# Nanobody edits against the HTH-type transcriptional regulator TfdS

Target, TfdS from Lachnospiraceae (possibly one domain of the protein): MTLQQLKYVVTVAETGTITNAAKKLYISQPSLTNAIHELEKEMNIVIFQRTNKGIVLSREGEDFLEYARQVLEQAAILEDKYKGQDGGRTQFFLLFRGDFFTFGEKEKYPCERQGNAV

Starting nanobody (VHH): EVQLAESGGGLVEPGGSLRLSCAASGRISSDYDLGWGRQAPGKQRELVATIFSDGTTDYVDSVKGRFTISRDNAKNTVYLQMNSLKPEDTAVYYCNAQHWSGGRIGYESWGQGTQVTVSS

Co-folded model of the target and the binder:
Amino acid sequence: MTLQQLKYVVTVAETGTITNAAKKLYISQPSLTNAIHELEKEMNIVIFQRTNKGIVLSREGEDFLEYARQVLEQAAILEDKYKGQDGGRTQFFLLFRGDFFTFGEKEKYPCERQGNAV
Amino acid sequence: EVQLAESGGGLVEPGGSLRLSCAASGRISSDYDLGWGRQAPGKQRELVATIFSDGTTDYVDSVKGRFTISRDNAKNTVYLQMNSLKPEDTAVYYCNAQHWSGGRIGYESWGQGTQVTVSS
């Protein structure tokens, strides 16, 4: 199981289609579907069900995605903590805050993270 | 991956009818759910009609009773009969195919589109 596989499954669930998910992820559809199939095989579940109303999440798929979102959230927190060590601010704030205050002297957050690039 | 080619679009007066056709360049089997979507200028593409392998159909409310989707597996073709057309139906219409592999989600294909214009 990989963070990439979890991100792919969550993205399909959020966008509702394979086309939109592949576009958002900047990958080919075969890459996306193969990764989903490998994850489903490893976990012995079917996440996306075929119905006469279209694509829906299975019961196991809904449960799995709840955990997958939590794993991805913790991974993002971990990345933000260490990748952002050189500043506590987003590039958006730095560009927006070109005024009289230099917020370097008021470091309100000790974490120097880069996760909020603009 | 199936490739899809739409035809049958054109200019029609309000209340008129058009029949769209979609030819598939590859086998269309029971592993495909087929459909039609449309995209009006400045709007997002929306799926408006779907036909499943068991013959079941689904429509969005705005076209129910006016549009009929059908498939001819022997001819590898999907049709959309559009009746009682309104100016609001003006859009590029796209054929859609959703593949399923052993009950697992597969790839999704769209055609290049055919223009339908409903105006006096």
């Amino acid at each position: 199981m990989t963070l990439q596989q979890l991100k792919y499954v969550v993205t399909v669930a959020e966008t509702g289609t394979i086309t939109n998910a592949a576009k958002k992820l900047y990958i080919s559809q075969p890459s996306l579907t193969n990764a989903i199939h490998e994850l489903e095989k490893e976990m012995n579940i079917v996440i996306f069900q075929r119905t006469n109303k279209g694509i829906v999440l299975s019961r196991e798929g809904e449960d799995f995605l709840e955990y997958a979102r939590q794993v991805l959230e913790q991974a993002a927190i971990l990345e933000d903590k260490y990748k952002g060590q050189d500043g506590g601010r987003t590039q958006f704030f730095l560009l927006f805050r070109g005024d009289f205050f230099t917020f370097g002297e008021k470091e309100k957050y000790p974490c120097e993270r880069q996760g909020n690039a603009v | 991956e199936v490739q899809l080619a739409e035809s049958g679009g054109g200019l029609v007066e309000p209340g008129g009818s058009l029949r769209l056709s979609c030819a598939a360049s590859g086998r269309i089997s029971s592993d495909y759910d087929l459909g039609w979507g449309r995209q009006a200028p400045g709007k997002q593409r929306e799926l408006v009609a779907t036909i499943f392998s068991d013959g079941t159909t689904d429509y969005v409310d705005s076209v129910k009773g006016r549009f009929t989707i059908s498939r001819d597996n022997a001819k590898n073709t999907v049709y959309l009969q559009m009746n009682s057309l309104k100016p609001e139906d003006t859009a590029v219409y796209y054929c859609n195919a959703q593949h399923w592999s052993g009950g697992r989600i597969g790839y999704e294909s769209w055609g290049q589109g055919t223009q339908v214009t409903v105006s006096s």

The site spans helices, strands and loops of the target. The nanobody's CDR1 meets target Arg50, and CDR2 lies against the loop from Thr51 to Gly54. CDR3 covers strand residues Phe48, Gln49, Arg50 and Ile55 and extends to helical residues including Ile18, Thr19, Gln29, His37 and Glu40. Nanobody numbering is sequential along the chain.

All structures and binding outcomes here come from computation, not from experiment. Each trial edits the best design so far, called the incumbent, and is compared with it.

## 1. Gly103Pro

Gly103Pro gives a large predicted loss. This CDR3 glycine only grazes target Val46 and Phe48, yet with proline the complex cannot be modelled reliably. Proline restricts the backbone and removes its amide hydrogen, so the loop may need a shape that glycine allows and proline does not.

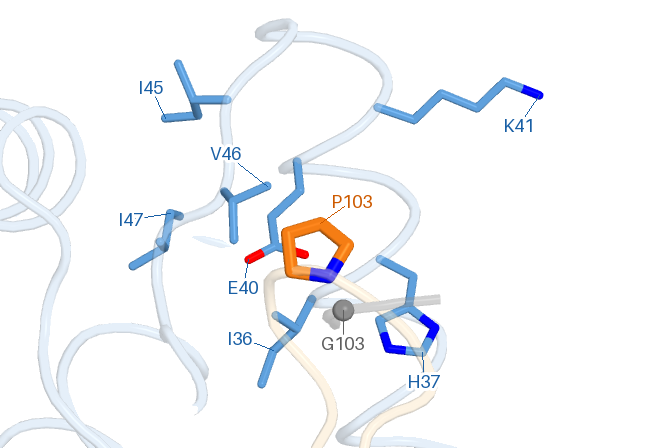
Gly103Pro laid onto the earlier pose near target His37, Glu40, Ile45 and Val46, with the old side chain gray, the new one orange and target residues blue. Each close-up shows one of several predicted models, with close polar atoms joined by dashes; the description keeps to bonds found in a majority of the models.

## 2. Asp31Leu

Asp31Leu is a much poorer predicted binder. Asp31 in CDR1 has only marginal contact with target Arg50, and the leucine variant finds no dependable binding position. So small a contact does not explain the loss, though a hydrophobic side chain may be ill suited to this polar edge.

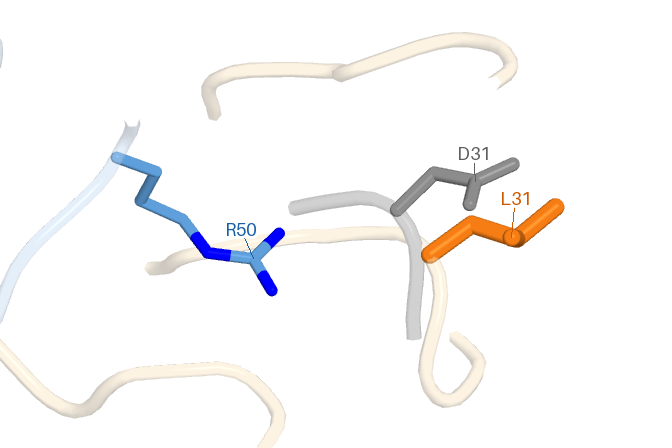
Asp31Leu beside target Arg50.

## 3. Trp100Glu

Trp100Glu is predicted to be strongly deleterious. The CDR3 tryptophan rests against target Phe48, Gln49, Arg50 and Ile55, whereas the glutamate variant cannot be placed with confidence. A carboxylate could in principle pair with Arg50, but it probably cannot replace a broad ring covering a partly nonpolar surface.

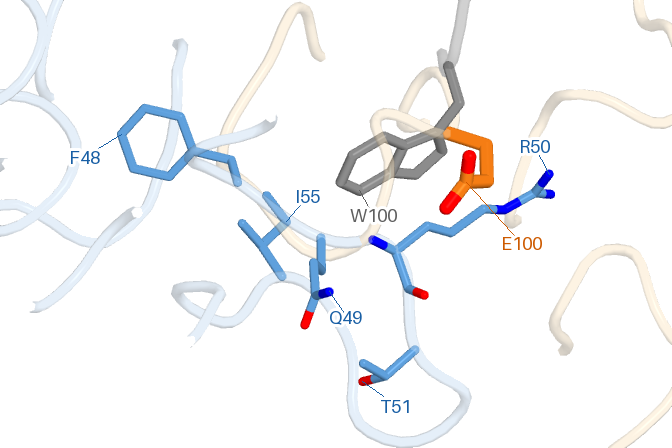
Trp100Glu laid onto the earlier pose, with target Phe48, Gln49, Arg50 and Ile55.

## 4. Tyr107Val

Tyr107Val brings a predicted gain and becomes the incumbent. In CDR3, tyrosine contacts target Gln29, while valine reaches both Gln29 and Pro30. A compact nonpolar side chain plausibly fits closer to this helix and its proline ring. CDR2 also adjusts: nanobody Asp54 gains a hydrogen bond to target Asn52, and nanobody Thr56 loses its contact with that residue.

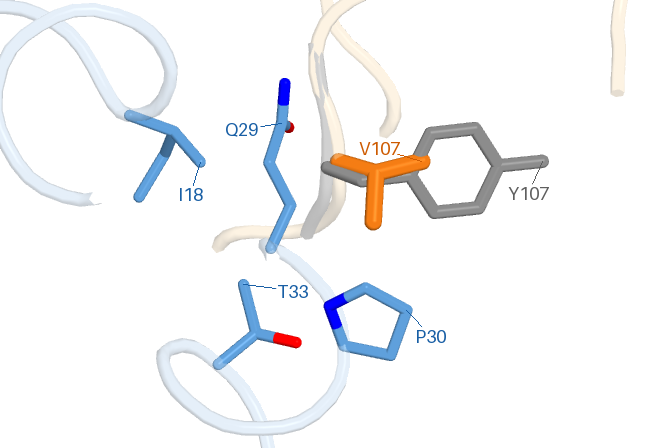
Tyr107Val with target Ile18, Gln29, Pro30 and Thr33.

## 5. Phe52Tyr + Trp100Phe

Phe52Tyr + Trp100Phe produces a large predicted loss. Phe52 in CDR2 lies along target Asn52, Lys53 and Gly54, but tyrosine only brushes Asn52. At nanobody position 100, phenylalanine keeps target Arg50 and gives up Phe48, Gln49 and Ile55. Nanobody Asp54 also loses its hydrogen bond to target Asn52, and nanobody Asp58 its salt bridge to target Lys53.

Both edits preserve aromatic character, yet both positions lose coverage. The trial cannot apportion the loss between them.

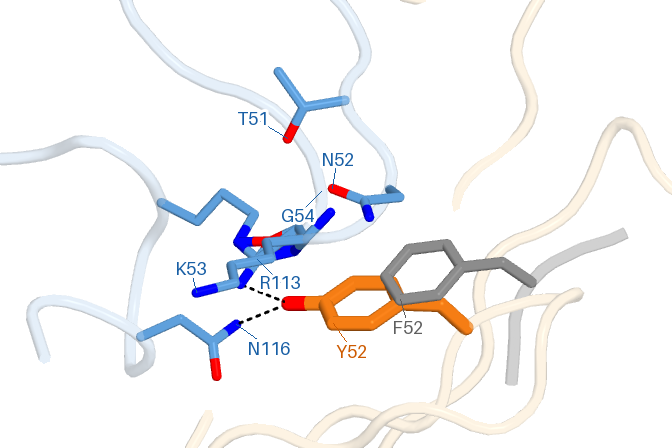
Phe52Tyr beside target Thr51, Asn52, Lys53 and Gly54.

## 6. Asp33Glu

Asp33Glu is predicted to bind far more weakly. Asp33 in CDR1 forms a salt bridge with target Arg50, and glutamate still touches the arginine but no longer pairs with it. The charge is the same, so the extra methylene probably misplaces the carboxylate.

Nanobody Phe52 also leaves target Lys53 and Gly54, and the hydrogen bond from nanobody Asp54 disappears. New contacts, from nanobody Asp58 to target Asn52 and nanobody Glu108 to the target Ile18 backbone, do not compensate.

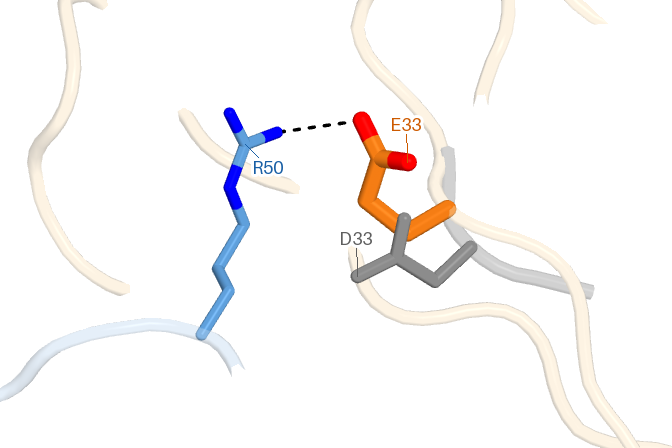
Asp33Glu beside target Arg50.

## 7. Phe52Lys

Phe52Lys is a poorer predicted binder. Lysine keeps the contact with target Asn52 but loses Lys53 and Gly54. Nanobody Thr50 and Asp58 now engage target Asn52, while nanobody Asp54 loses its hydrogen bond there. A flexible, charged chain seems less able than a flat ring to lie along this loop.

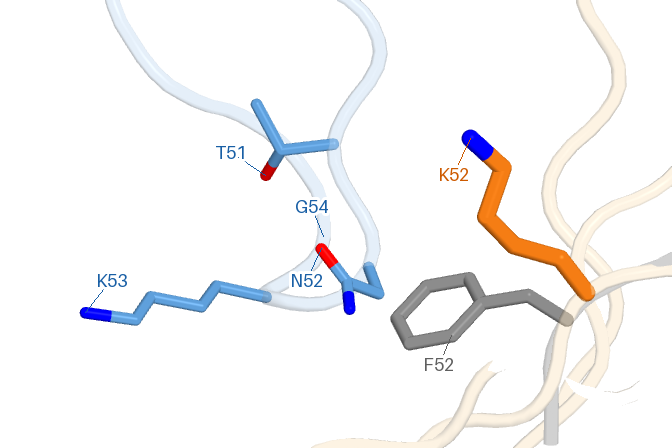
Phe52Lys with the target loop from Thr51 to Gly54.

## 8. Asp31Tyr

A large predicted loss follows from Asp31Tyr. The aspartate's light touch on target Arg50 gives way to a model with no trustworthy arrangement of the two proteins. Aromatic rings can stack against arginine, but there is no sign of that here. As with leucine, a largely nonpolar replacement fares badly for reasons the contacts leave open.

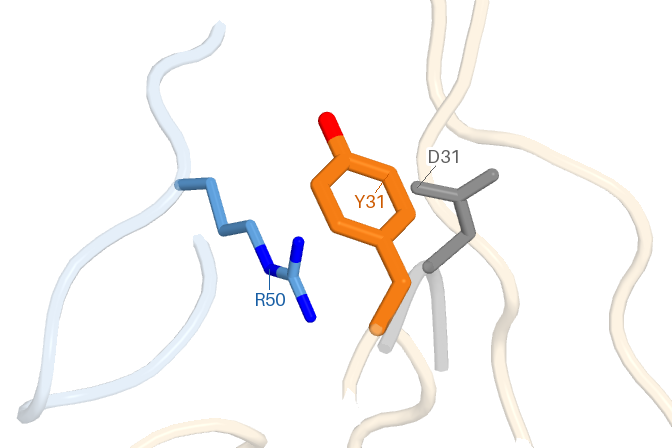
Asp31Tyr laid onto the earlier pose beside target Arg50.

## 9. Trp100Lys

Trp100Lys is predicted to be highly deleterious. Lysine makes no lasting target contact where tryptophan covers Phe48, Gln49, Arg50 and Ile55, and the nanobody shifts. Its Ser30 loses a backbone hydrogen bond to target Arg50, its Asp33 goes from a salt bridge to simple contact with that arginine, and its Phe52 trades target Lys53 for Thr51. Nanobody Leu47 meets target Lys53 instead.

Since either charge fares poorly at position 100, the missing ring is the likelier cause. It may hold the neighbouring loops in register.

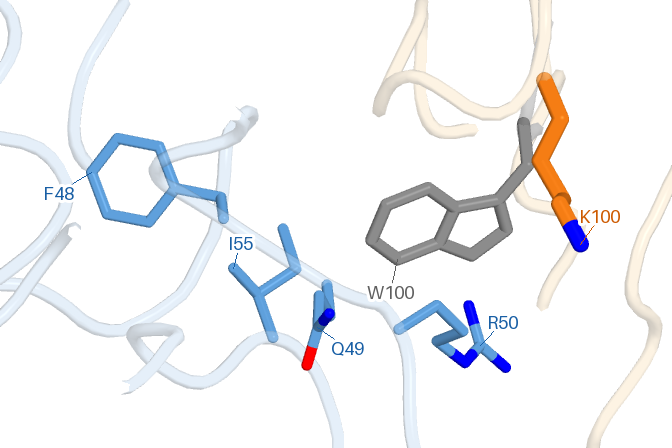
Trp100Lys with target Phe48, Gln49, Arg50 and Ile55.

## 10. Phe52Thr

Phe52Thr gives a predicted loss. Like lysine, threonine retains target Asn52 but not Lys53 or Gly54, and nanobody Asp54 again loses its hydrogen bond. Added contacts from nanobody Thr50 and Thr56 to target Asn52, and from nanobody Asp33 to target Arg50, do not make up for it. All the replacements at this position cover less of the loop, which suggests that phenylalanine's particular shape matters.

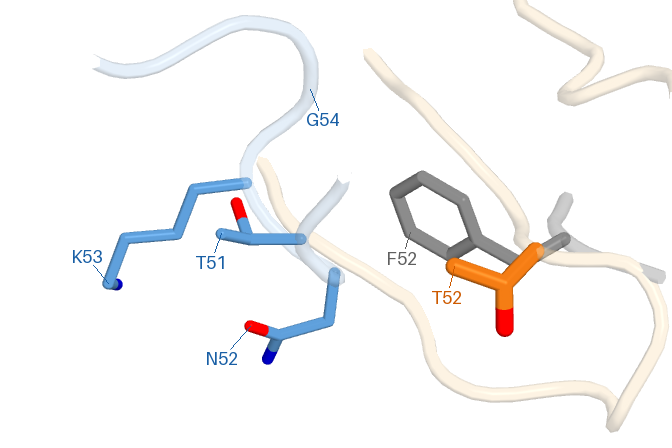
Phe52Thr with target Thr51, Asn52, Lys53 and Gly54.

## 11. Ser101Glu

Ser101Glu is predicted to be beneficial and joins Val107 in the incumbent. This CDR3 serine has no persistent contact with the target, whereas glutamate reaches target His37. The longer side chain appears to add contact without displacing any. A carboxylate is a reasonable neighbour for histidine, although no hydrogen bond or salt bridge between them is modelled.

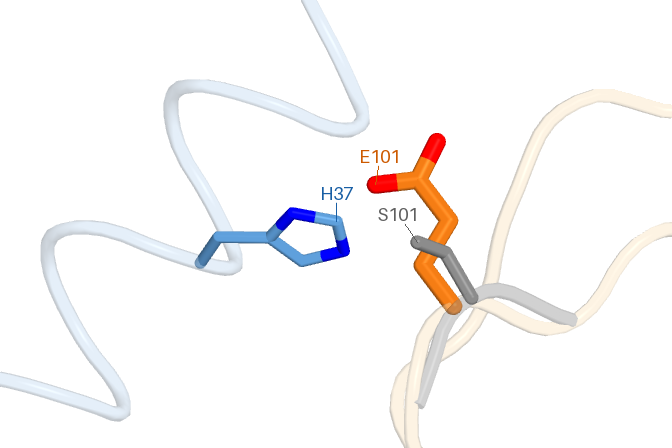
Ser101Glu beside target His37.

## 12. Tyr32Arg + Arg104Tyr

Tyr32Arg + Arg104Tyr is a far poorer predicted binder. In the incumbent, the backbone of CDR1 Tyr32 hydrogen bonds to target Arg50. Arg104 in CDR3 lies against target His37, forms a salt bridge with Glu40 and hydrogen bonds to the Ile45 backbone. The variant has no credible docked position.

Tyrosine cannot supply that salt bridge, and the new arginine brings positive charge near target Arg50. Either edit, or both, could be responsible.

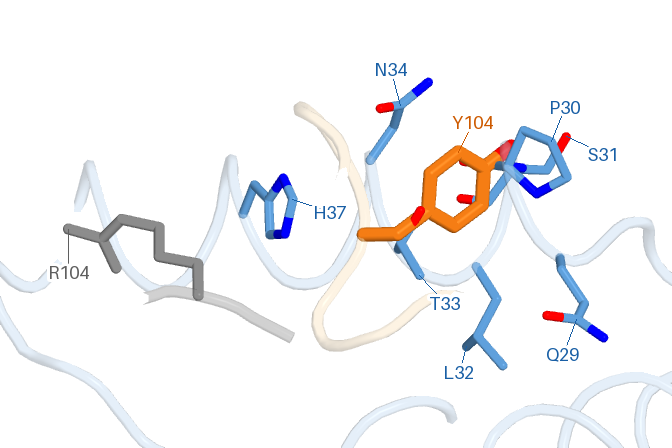
Arg104Tyr laid onto the earlier pose near target Thr33, Asn34 and His37.

## 13. Asp31Arg

Asp31Arg is predicted to be deleterious. Arginine, like aspartate, only skims target Arg50, but farther away nanobody Glu101 loses target His37 and framework Trp110 loses target Thr19.

Repulsion from Arg50 cannot be the whole explanation at this position, because uncharged leucine and tyrosine incur larger predicted losses against their own incumbents. Polarity may matter, with aspartate the best of the residues tried.

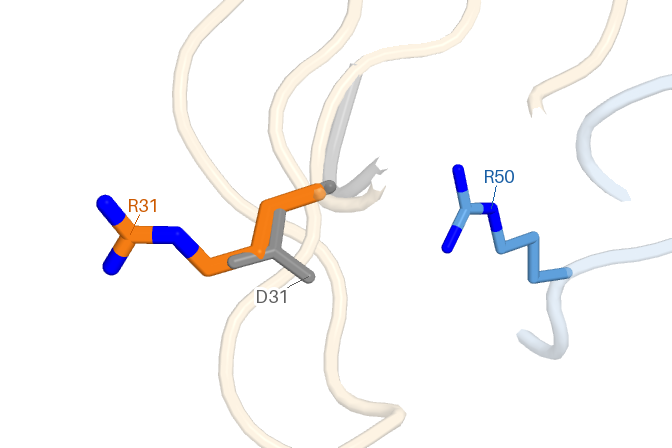
Asp31Arg beside target Arg50.

## 14. Gly106Thr

Gly106Thr leads to a large predicted loss. The CDR3 glycine sits just within reach of target Ile18 and Thr33, and with threonine no convincing complex emerges. A branched side chain may crowd the target helices, or disfavour the backbone shape that positions nanobody Ile105 and Val107.

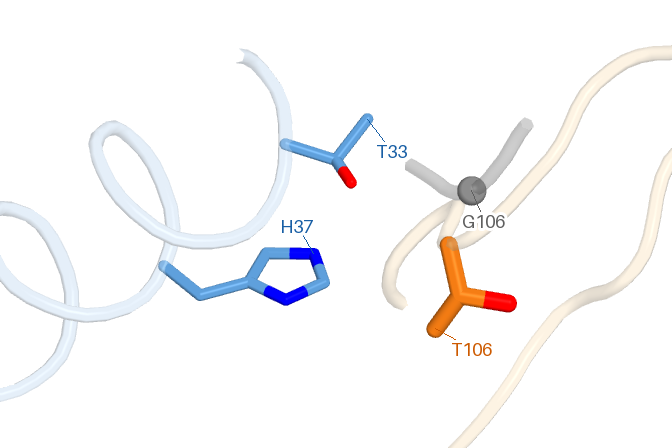
Gly106Thr with target Thr33 and His37.

## 15. Ile105Val

Ile105Val is predicted to be neutral and is not carried forward. Both CDR3 residues nestle against target Ile18, Phe48 and Ile55, and both hydrogen bond through the backbone to target His37. Valine preserves the branched, hydrophobic character, so this patch apparently tolerates one carbon fewer.

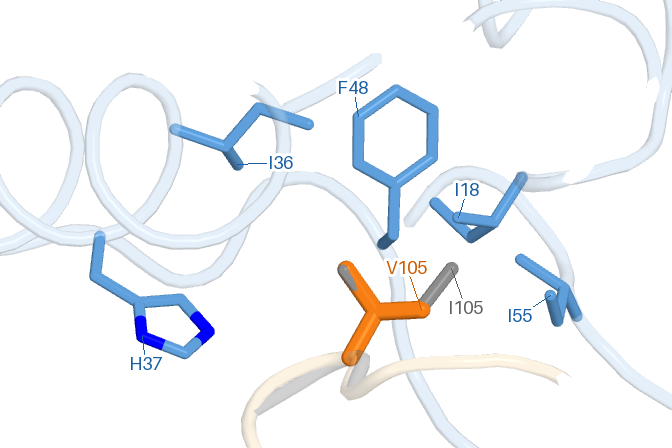
Ile105Val among target Ile18, Ile36, His37, Phe48 and Ile55.

## 16. Ser53Trp + Asn96Trp

Ser53Trp + Asn96Trp yields a predicted gain, and both edits enter the incumbent. Ser53 in CDR2 scarcely reaches target Arg50, while tryptophan spreads across Arg50, Thr51 and Asn52. Its broad ring is well suited to lying against arginine and the adjoining loop.

At CDR3 position 96, neither asparagine nor tryptophan holds a contact with the target. Only Trp53 visibly extends the interface, but Trp96 could act through loop shape, and neither edit is tried alone.

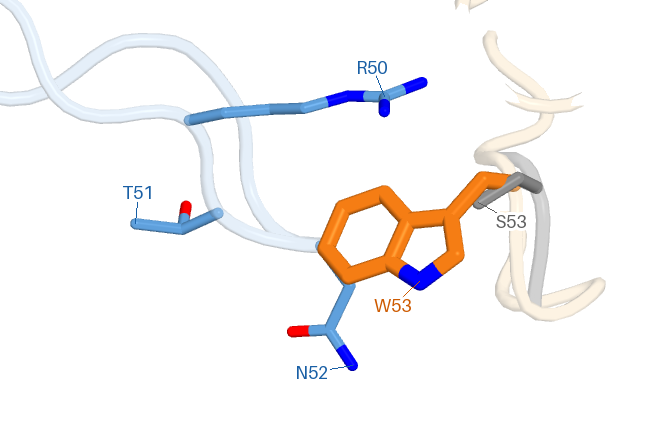
Ser53Trp with target Arg50, Thr51 and Asn52.

## 17. Trp100Val

Trp100Val incurs a large predicted loss. Without the tryptophan's contacts to target Phe48, Gln49, Arg50 and Ile55, the model no longer settles on a binding mode. Valine is nonpolar but small, so together with the earlier replacements this suggests that the position needs breadth as well as hydrophobicity.

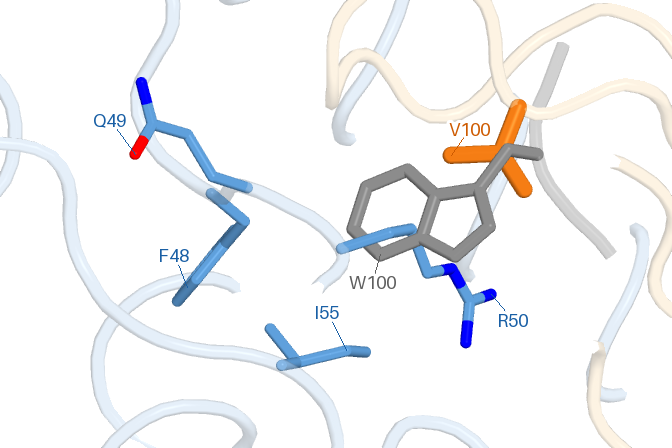
Trp100Val with target Phe48, Gln49, Arg50 and Ile55.

## The final design

The best design is the incumbent from trial 16, carrying Ser53Trp + Asn96Trp + Ser101Glu + Tyr107Val. It is a much better predicted binder than the starting nanobody, and its interface is modelled with confidence.

Final sequence: EVQLAESGGGLVEPGGSLRLSCAASGRISSDYDLGWGRQAPGKQRELVATIFWDGTTDYVDSVKGRFTISRDNAKNTVYLQMNSLKPEDTAVYYCWAQHWEGGRIGVESWGQGTQVTVSS

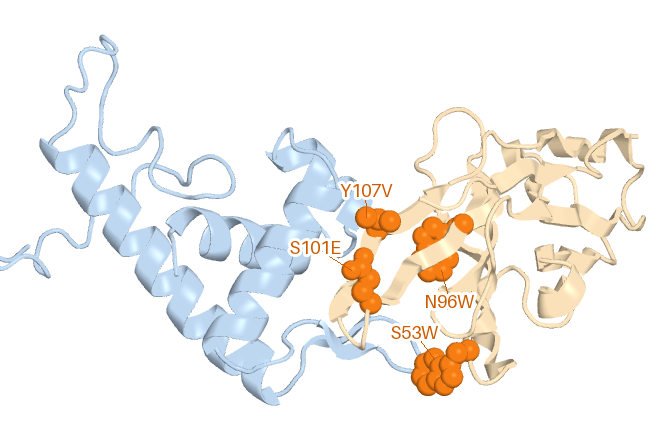
The final complex, with the target pale blue, the nanobody pale orange and side chains that differ from the start as orange spheres.

## What this target wants from a binder

The predictions favor an interface built around target Arg50 and the neighbouring nonpolar surface. Nanobody Trp100 supplies a large ring over target Phe48, Gln49, Arg50 and Ile55. Nanobody Asp33 provides an acid of the right length to pair with Arg50, supported by backbone hydrogen bonds from Ser30 and Tyr32. Beside them, position 31 does best as aspartate despite its minimal contact.

Along the target's Thr51 to Gly54 loop, the models favor phenylalanine at nanobody position 52, with Asp54 and Thr56 hydrogen bonding to target Asn52. Tryptophan at position 53 adds coverage, though its predicted benefit is known only in combination with Trp96.

Toward the helices, the favored nanobody residues are isoleucine or valine at 105 for the hydrophobic patch, valine at 107 against target Gln29 and Pro30, and glutamate at 101 to reach target His37. Nanobody Arg104 pairs with target Glu40, and nanobody Glu108 hydrogen bonds to target Ile18, Thr19 and Gln29, though neither is tested on its own.

The predictions argue against smaller or charged residues at nanobody position 100, lysine or threonine at 52, a longer acid at 33, and leucine, tyrosine or arginine at 31. They also favor keeping Gly103 and Gly106, where proline and threonine respectively bring large predicted losses even though the glycines make so little contact.